User: The target is a monooxygenase from Bacillota: MNKGTAEGEKQMTVAEAIREYVNETEGLEFYEQEPEKGLGILVKGDNSYMETIMNLTKYFDDHNVDDVNMELEGMYVECQGDDTIVYFPELEAQL
The starting binder is: LPKGARTMAIFAFGEIAEKRDFTKREEIVYFMLMLAAVARGVDPKNLEEALDIAIDVYEEEKEKGLVDPNENLTREQVERIAKRIVEIFRKQN

Advisor: All structures and binding outcomes here are predicted rather than measured.

User: What happens on changing the binder's phenylalanine 31 to tryptophan?

Advisor: The mutant ranks lower than the start, which remains the baseline. Phe31, in helix 2, nestles against the target's Tyr49, Met50, Ile53 and Val77. Tryptophan keeps these and reaches Met75, but its larger ring may fit this hydrophobic patch less comfortably.

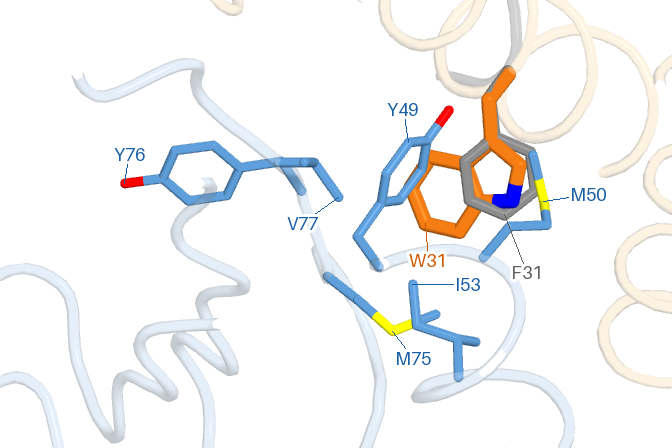
Phenylalanine 31 (gray) to tryptophan (orange), with target residues including Tyr49, Ile53 and Met75 in blue. These views use one predicted model apiece and draw its polar contacts as dashes; the text counts only contacts that most of the models share.

User: And phenylalanine 31 to leucine?

Advisor: It is predicted to bind worse. Leucine retains only target Met50, giving up Tyr49, Ile53 and Val77. It is hydrophobic, but probably too small to span the patch.

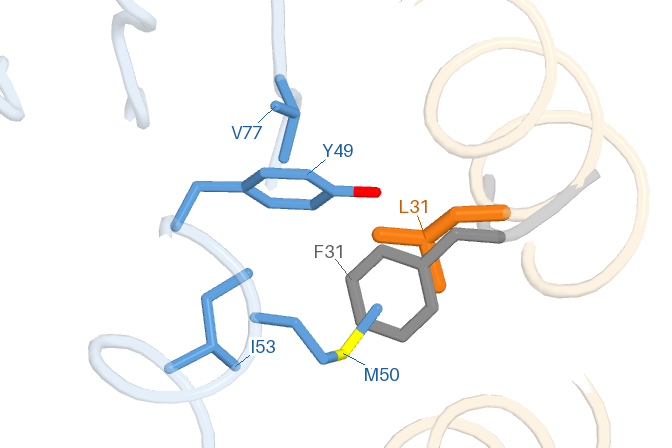
Phenylalanine 31 to leucine, with target Tyr49, Met50, Ile53 and Val77.

User: What about isoleucine 10 to phenylalanine?

Advisor: This is a poorer predicted binder. Ile10, in helix 1, lies against Ile53 and Met54 on a target helix, whereas phenylalanine touches only Ile53. The binder's Phe31 also loses target Met50, suggesting that the added bulk disturbs nearby packing.

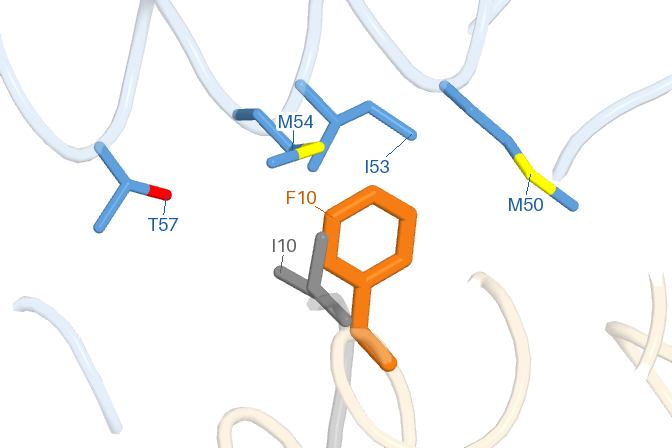
Isoleucine 10 to phenylalanine, with target Met50, Ile53, Met54 and Thr57.

User: Lysine 24 to leucine?

Advisor: The ranking is about the same, so Lys24 stays. This helix 2 lysine hydrogen-bonds to the target's Thr84 and the backbone of Asp82 and Asp83. Leucine instead rests against Tyr49, Cys79 and Thr84, apparently an even trade of polar bonds for packing.

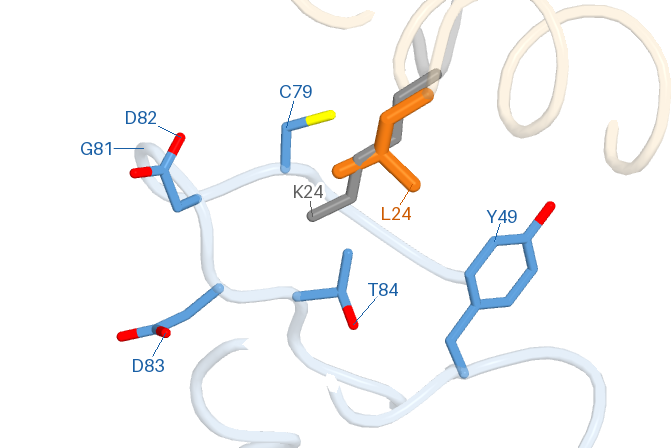
Lysine 24 to leucine, with target Tyr49, Cys79, Asp82, Asp83 and Thr84.

User: How does isoleucine 28 to valine fare?

Advisor: It ranks higher and becomes the baseline. The smaller helix 2 side chain keeps target Tyr49 and Val77 and adds Cys79. Elsewhere, the binder's Arg6 gains hydrogen bonds to the backbone of target Leu72 and Met75, while Lys24 changes some partners. Trimming a methyl group may let the binder settle differently.

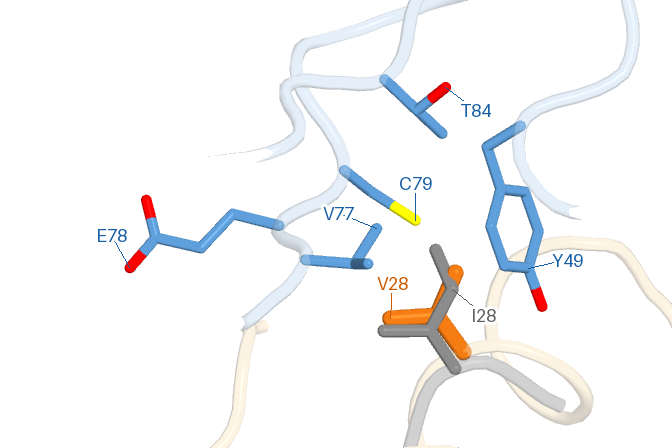
Isoleucine 28 to valine, with target Tyr49, Val77 and Cys79.

User: Alanine 39 to lysine?

Advisor: Predicted binding is essentially unchanged, and the edit is not kept. Ala39, in helix 2, has no consistent partner, while lysine forms a salt bridge with target Glu73. The binder's Arg6 loses Glu73 and Met75, however, so the two positive side chains may compete.

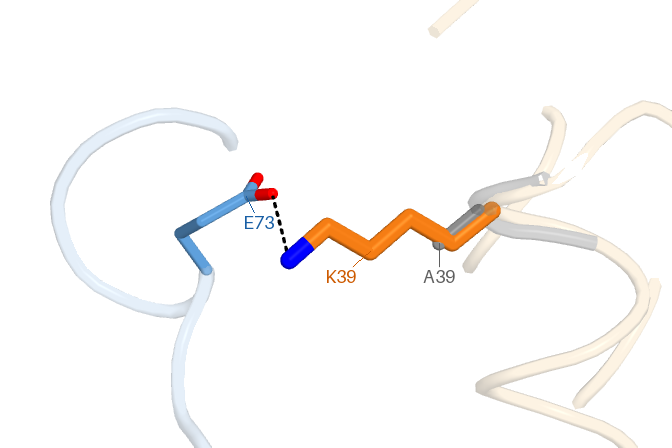
Alanine 39 to lysine, with target Glu73.

User: What does glutamate 27 to leucine do?

Advisor: The mutant is expected to be a much weaker binder. Glu27, in helix 2, hydrogen-bonds to target Tyr49 through both side chain and backbone. Leucine keeps the backbone bond and adds contact with Met50, which seemingly cannot make up for losing the carboxylate's bond.

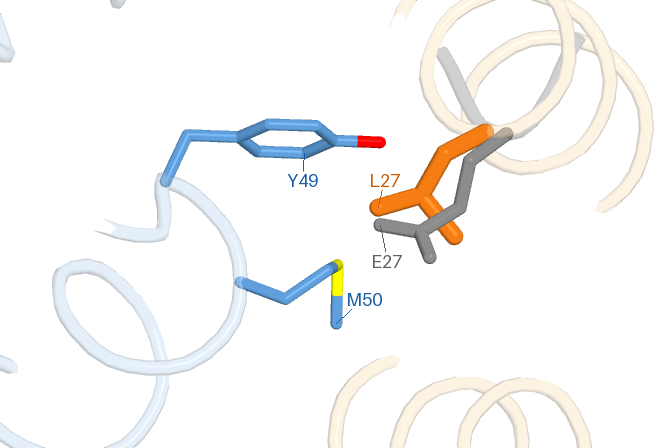
Glutamate 27 to leucine, with target Tyr49 and Met50.

User: And lysine 24 to glutamate?

Advisor: It ranks level with the baseline, which stands. Glutamate still touches target Thr84 but loses lysine's hydrogen bonds to the Gly45 and Asp82 backbone. With leucine also tolerated, the positive charge looks dispensable.

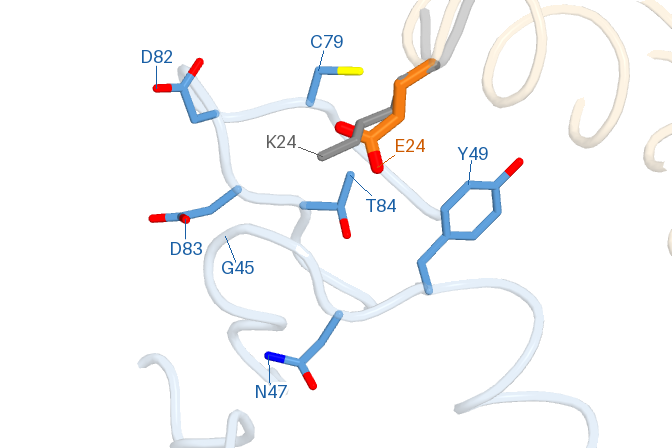
Lysine 24 to glutamate, with target Gly45, Asp82 and Thr84.

User: Phenylalanine 13 to serine?

Advisor: This mutant is predicted to bind worse. Phe13, in helix 1, leans on target Met50, which the small, polar serine hardly reaches. That probably leaves the methionine's hydrophobic surface less covered.

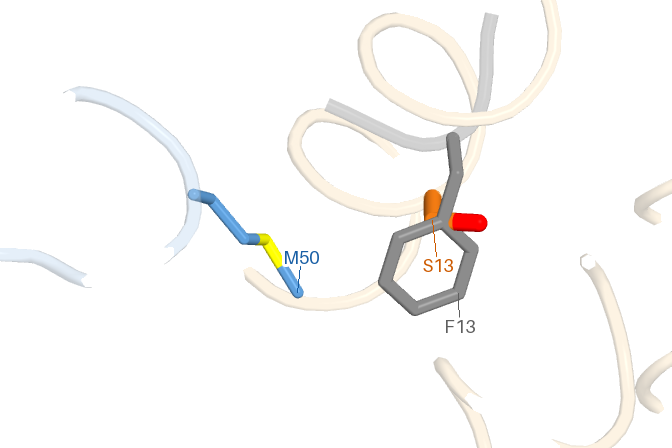
Phenylalanine 13 to serine, with target Met50.

User: What about phenylalanine 13 to leucine?

Advisor: It also ranks lower. Leucine only grazes target Met50, and the binder's Arg6 loses its hold on target Leu72 and Glu73. Hydrophobicity alone seems insufficient without the ring's reach.

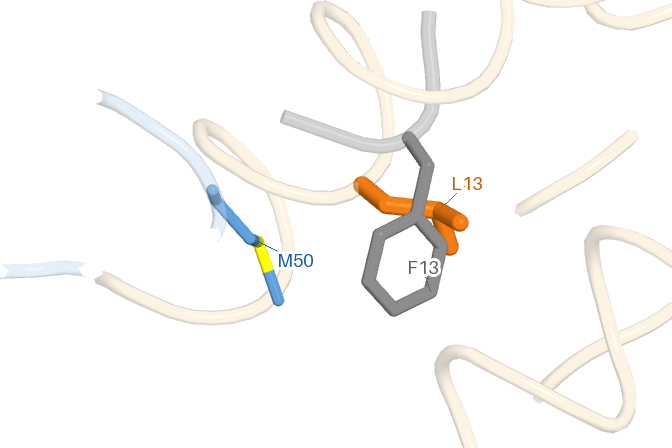
Phenylalanine 13 to leucine, with target Met50.

User: Arginine 6 to isoleucine?

Advisor: This is a better predicted binder, and Ile6 joins Val28 in the baseline. Arg6, in helix 1, hydrogen-bonds to the backbone of target Leu72, Glu73 and Met75. Isoleucine gives up those bonds but still sits against Leu72 and Glu73, and the binder's Ile10 now reaches Leu72 too. Compact nonpolar packing may suit this spot better than a long, flexible charged group.

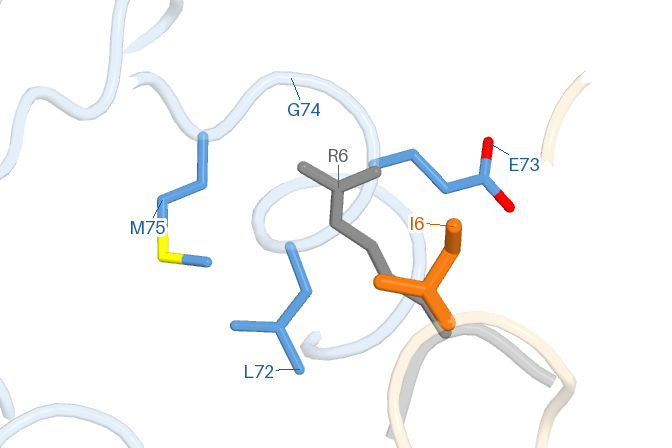
Arginine 6 to isoleucine, with target Leu72, Glu73 and Met75.

User: How does lysine 3 to leucine fare?

Advisor: It ranks far lower. Lys3, in a binder loop, only brushes target Asn69, yet the mutant cannot be placed reliably on the target. The contacts do not explain so large a drop.

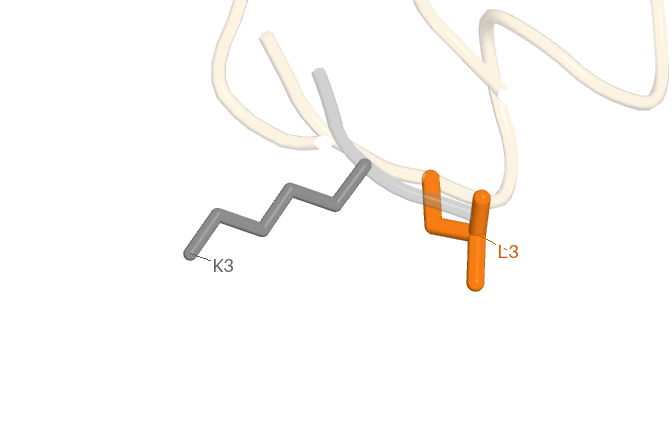
Lysine 3 to leucine, with no target residue near enough to show.

User: Glutamate 27 to lysine?

Advisor: It is expected to be a weaker binder. Lysine preserves the packing and backbone bond with target Tyr49 but, like leucine, loses the side-chain hydrogen bond. Both results suggest that Tyr49 favors an acceptor here.

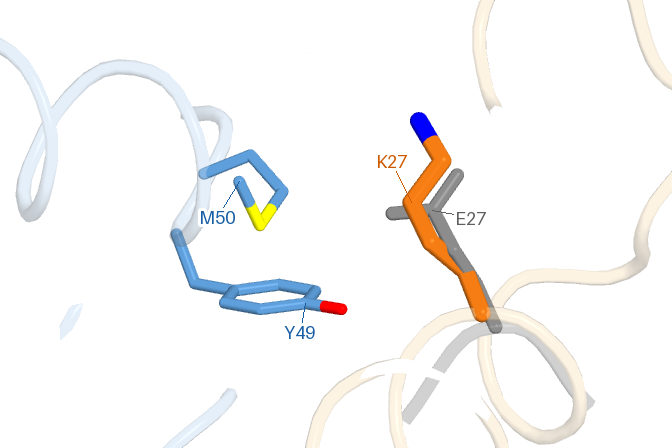
Glutamate 27 to lysine, with target Tyr49 and Met50.

User: And asparagine 72 to aspartate?

Advisor: The ranking hardly moves, so Asn72 stays. In this binder loop, either residue touches target Glu78 and hydrogen-bonds to the Cys79 backbone, with aspartate adding some packing against Cys79. Their shared shape may matter more than charge.

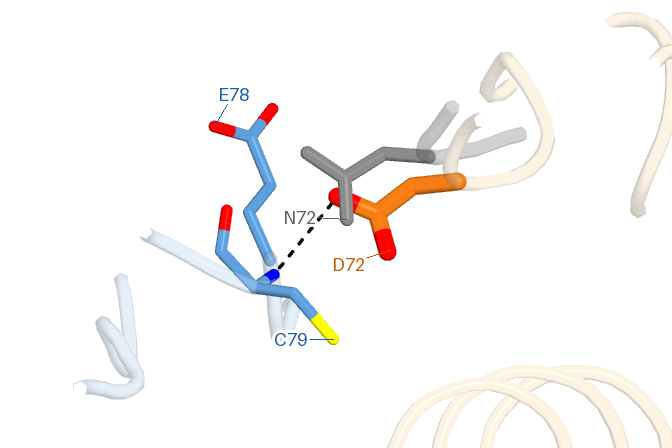
Asparagine 72 to aspartate, with target Glu78 and Cys79.

User: Lysine 3 to serine?

Advisor: This mutant is predicted to bind far worse. As with leucine, no dependable bound arrangement emerges. Both a polar and a nonpolar replacement fare badly, so lysine itself seems to matter, though its faint contact with target Asn69 does not show why.

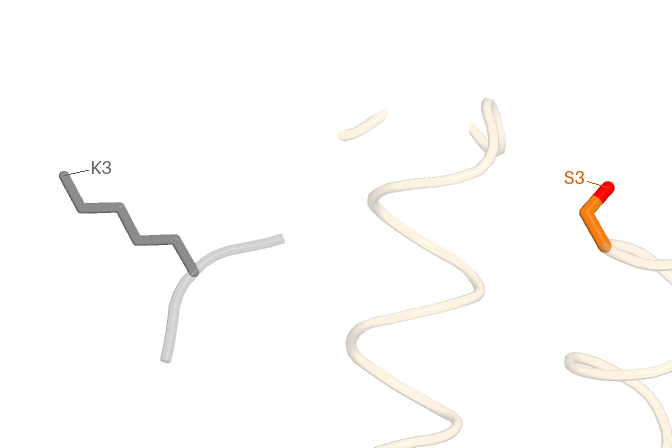
Lysine 3 to serine, overlaid on the baseline's pose, with no target residue near enough to show.

User: What does alanine 39 to lysine do on the current baseline?

Advisor: It is expected to be a stronger binder, and Lys39 is carried forward. Where alanine has no lasting contact, lysine lies against target Glu73 and hydrogen-bonds to its backbone. The same edit is neutral alongside the binder's Arg6, so Ile6 plausibly leaves Glu73 more available.

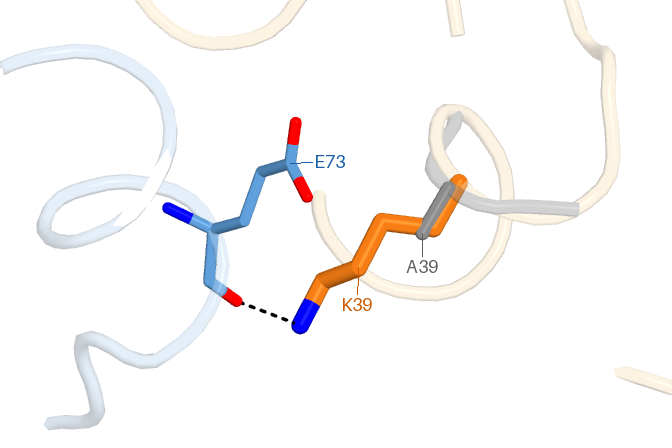
Alanine 39 to lysine, with target Glu73.

User: Phenylalanine 31 to tyrosine?

Advisor: This is a much poorer predicted binder. The baseline's Phe31 sits among target Tyr49, Met50, Ile53, Met75 and Val77, while the mutant has no trustworthy placement. Burying a hydroxyl in that hydrophobic patch is a likely cost, though there are no reliable new contacts to confirm it.

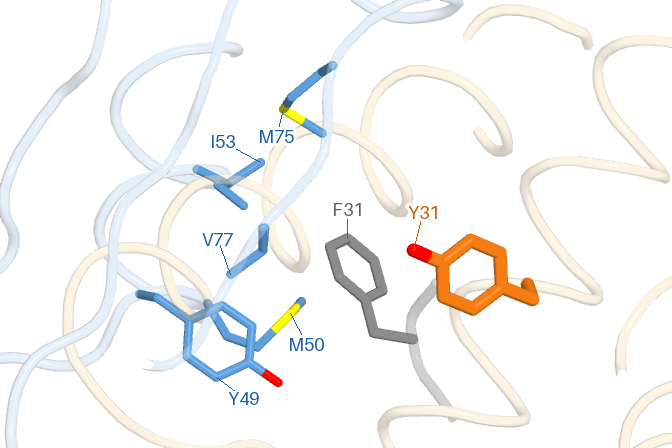
Phenylalanine 31 to tyrosine, overlaid on the baseline's pose, with target Tyr49, Met50, Ile53, Met75 and Val77.

User: What about arginine 75 to proline?

Advisor: Predicted binding is similar, and Arg75 stays. This helix 4 arginine only skims target Tyr76 and Pro89, and proline makes no persistent contact, so there appears to be little to lose.

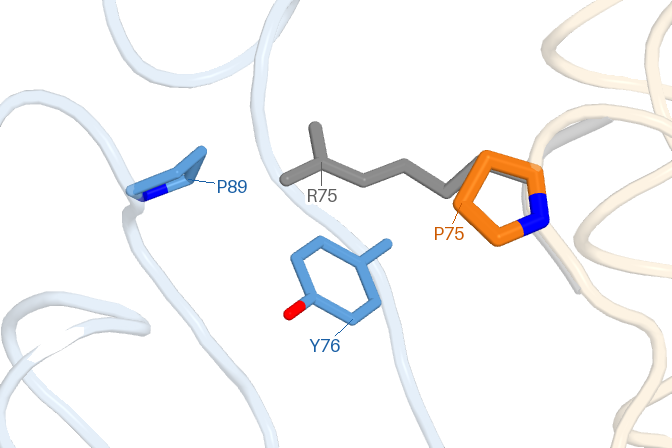
Arginine 75 to proline, with target Tyr76 and Pro89.

User: Methionine 32 to glutamine?

Advisor: It ranks about the same, leaving the baseline unchanged. Both side chains reach from helix 2 to Tyr76 and Val77 on a target strand. Glutamine adds a hydrogen bond to the Val77 backbone, perhaps offsetting its lower hydrophobicity.

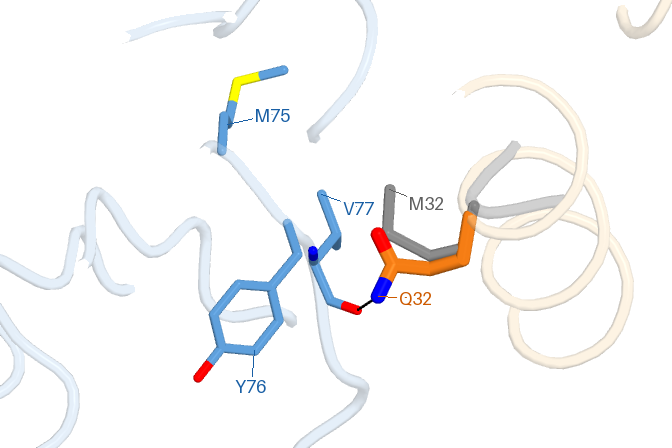
Methionine 32 to glutamine, with target Met75, Tyr76 and Val77.

User: Which design ranks highest overall?

Advisor: The one combining isoleucine 28 to valine, arginine 6 to isoleucine and alanine 39 to lysine. It is predicted to bind far better than the start, with a confidently modelled interface.

Its sequence is: LPKGAITMAIFAFGEIAEKRDFTKREEVVYFMLMLAAVKRGVDPKNLEEALDIAIDVYEEEKEKGLVDPNENLTREQVERIAKRIVEIFRKQN

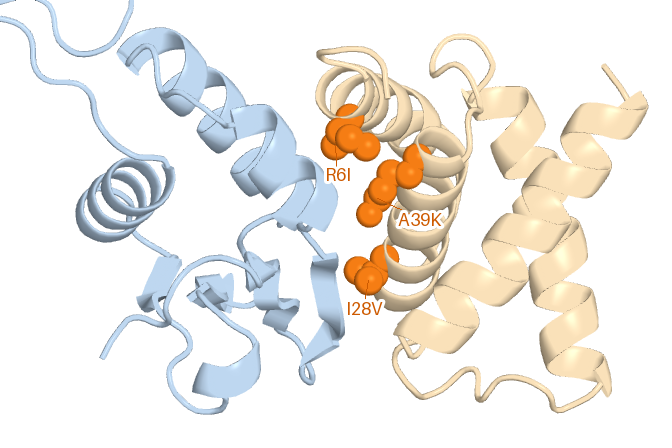
The final complex, with the target pale blue, the binder pale orange and side chains that differ from the start as orange spheres.

User: What does this target want from a binder?

Advisor: The predictions favor closely fitted hydrophobic side chains over the target's Tyr49, Met50, Ile53 and Val77. On the binder, that means phenylalanine at 31 and 13, isoleucine at 10 and the compact valine at 28, plus glutamate at 27 to hydrogen-bond with Tyr49. Around target Leu72 and Glu73, they favor isoleucine at 6 together with lysine at 39. They also favor keeping the binder's Lys3, for unclear reasons.

Binder positions 24, 32, 72 and 75 tolerate the replacements tried. The predictions argue against enlarging, shrinking or adding a hydroxyl to Phe31, placing a bulky ring at 10, and removing the ring at 13 or the carboxylate at 27.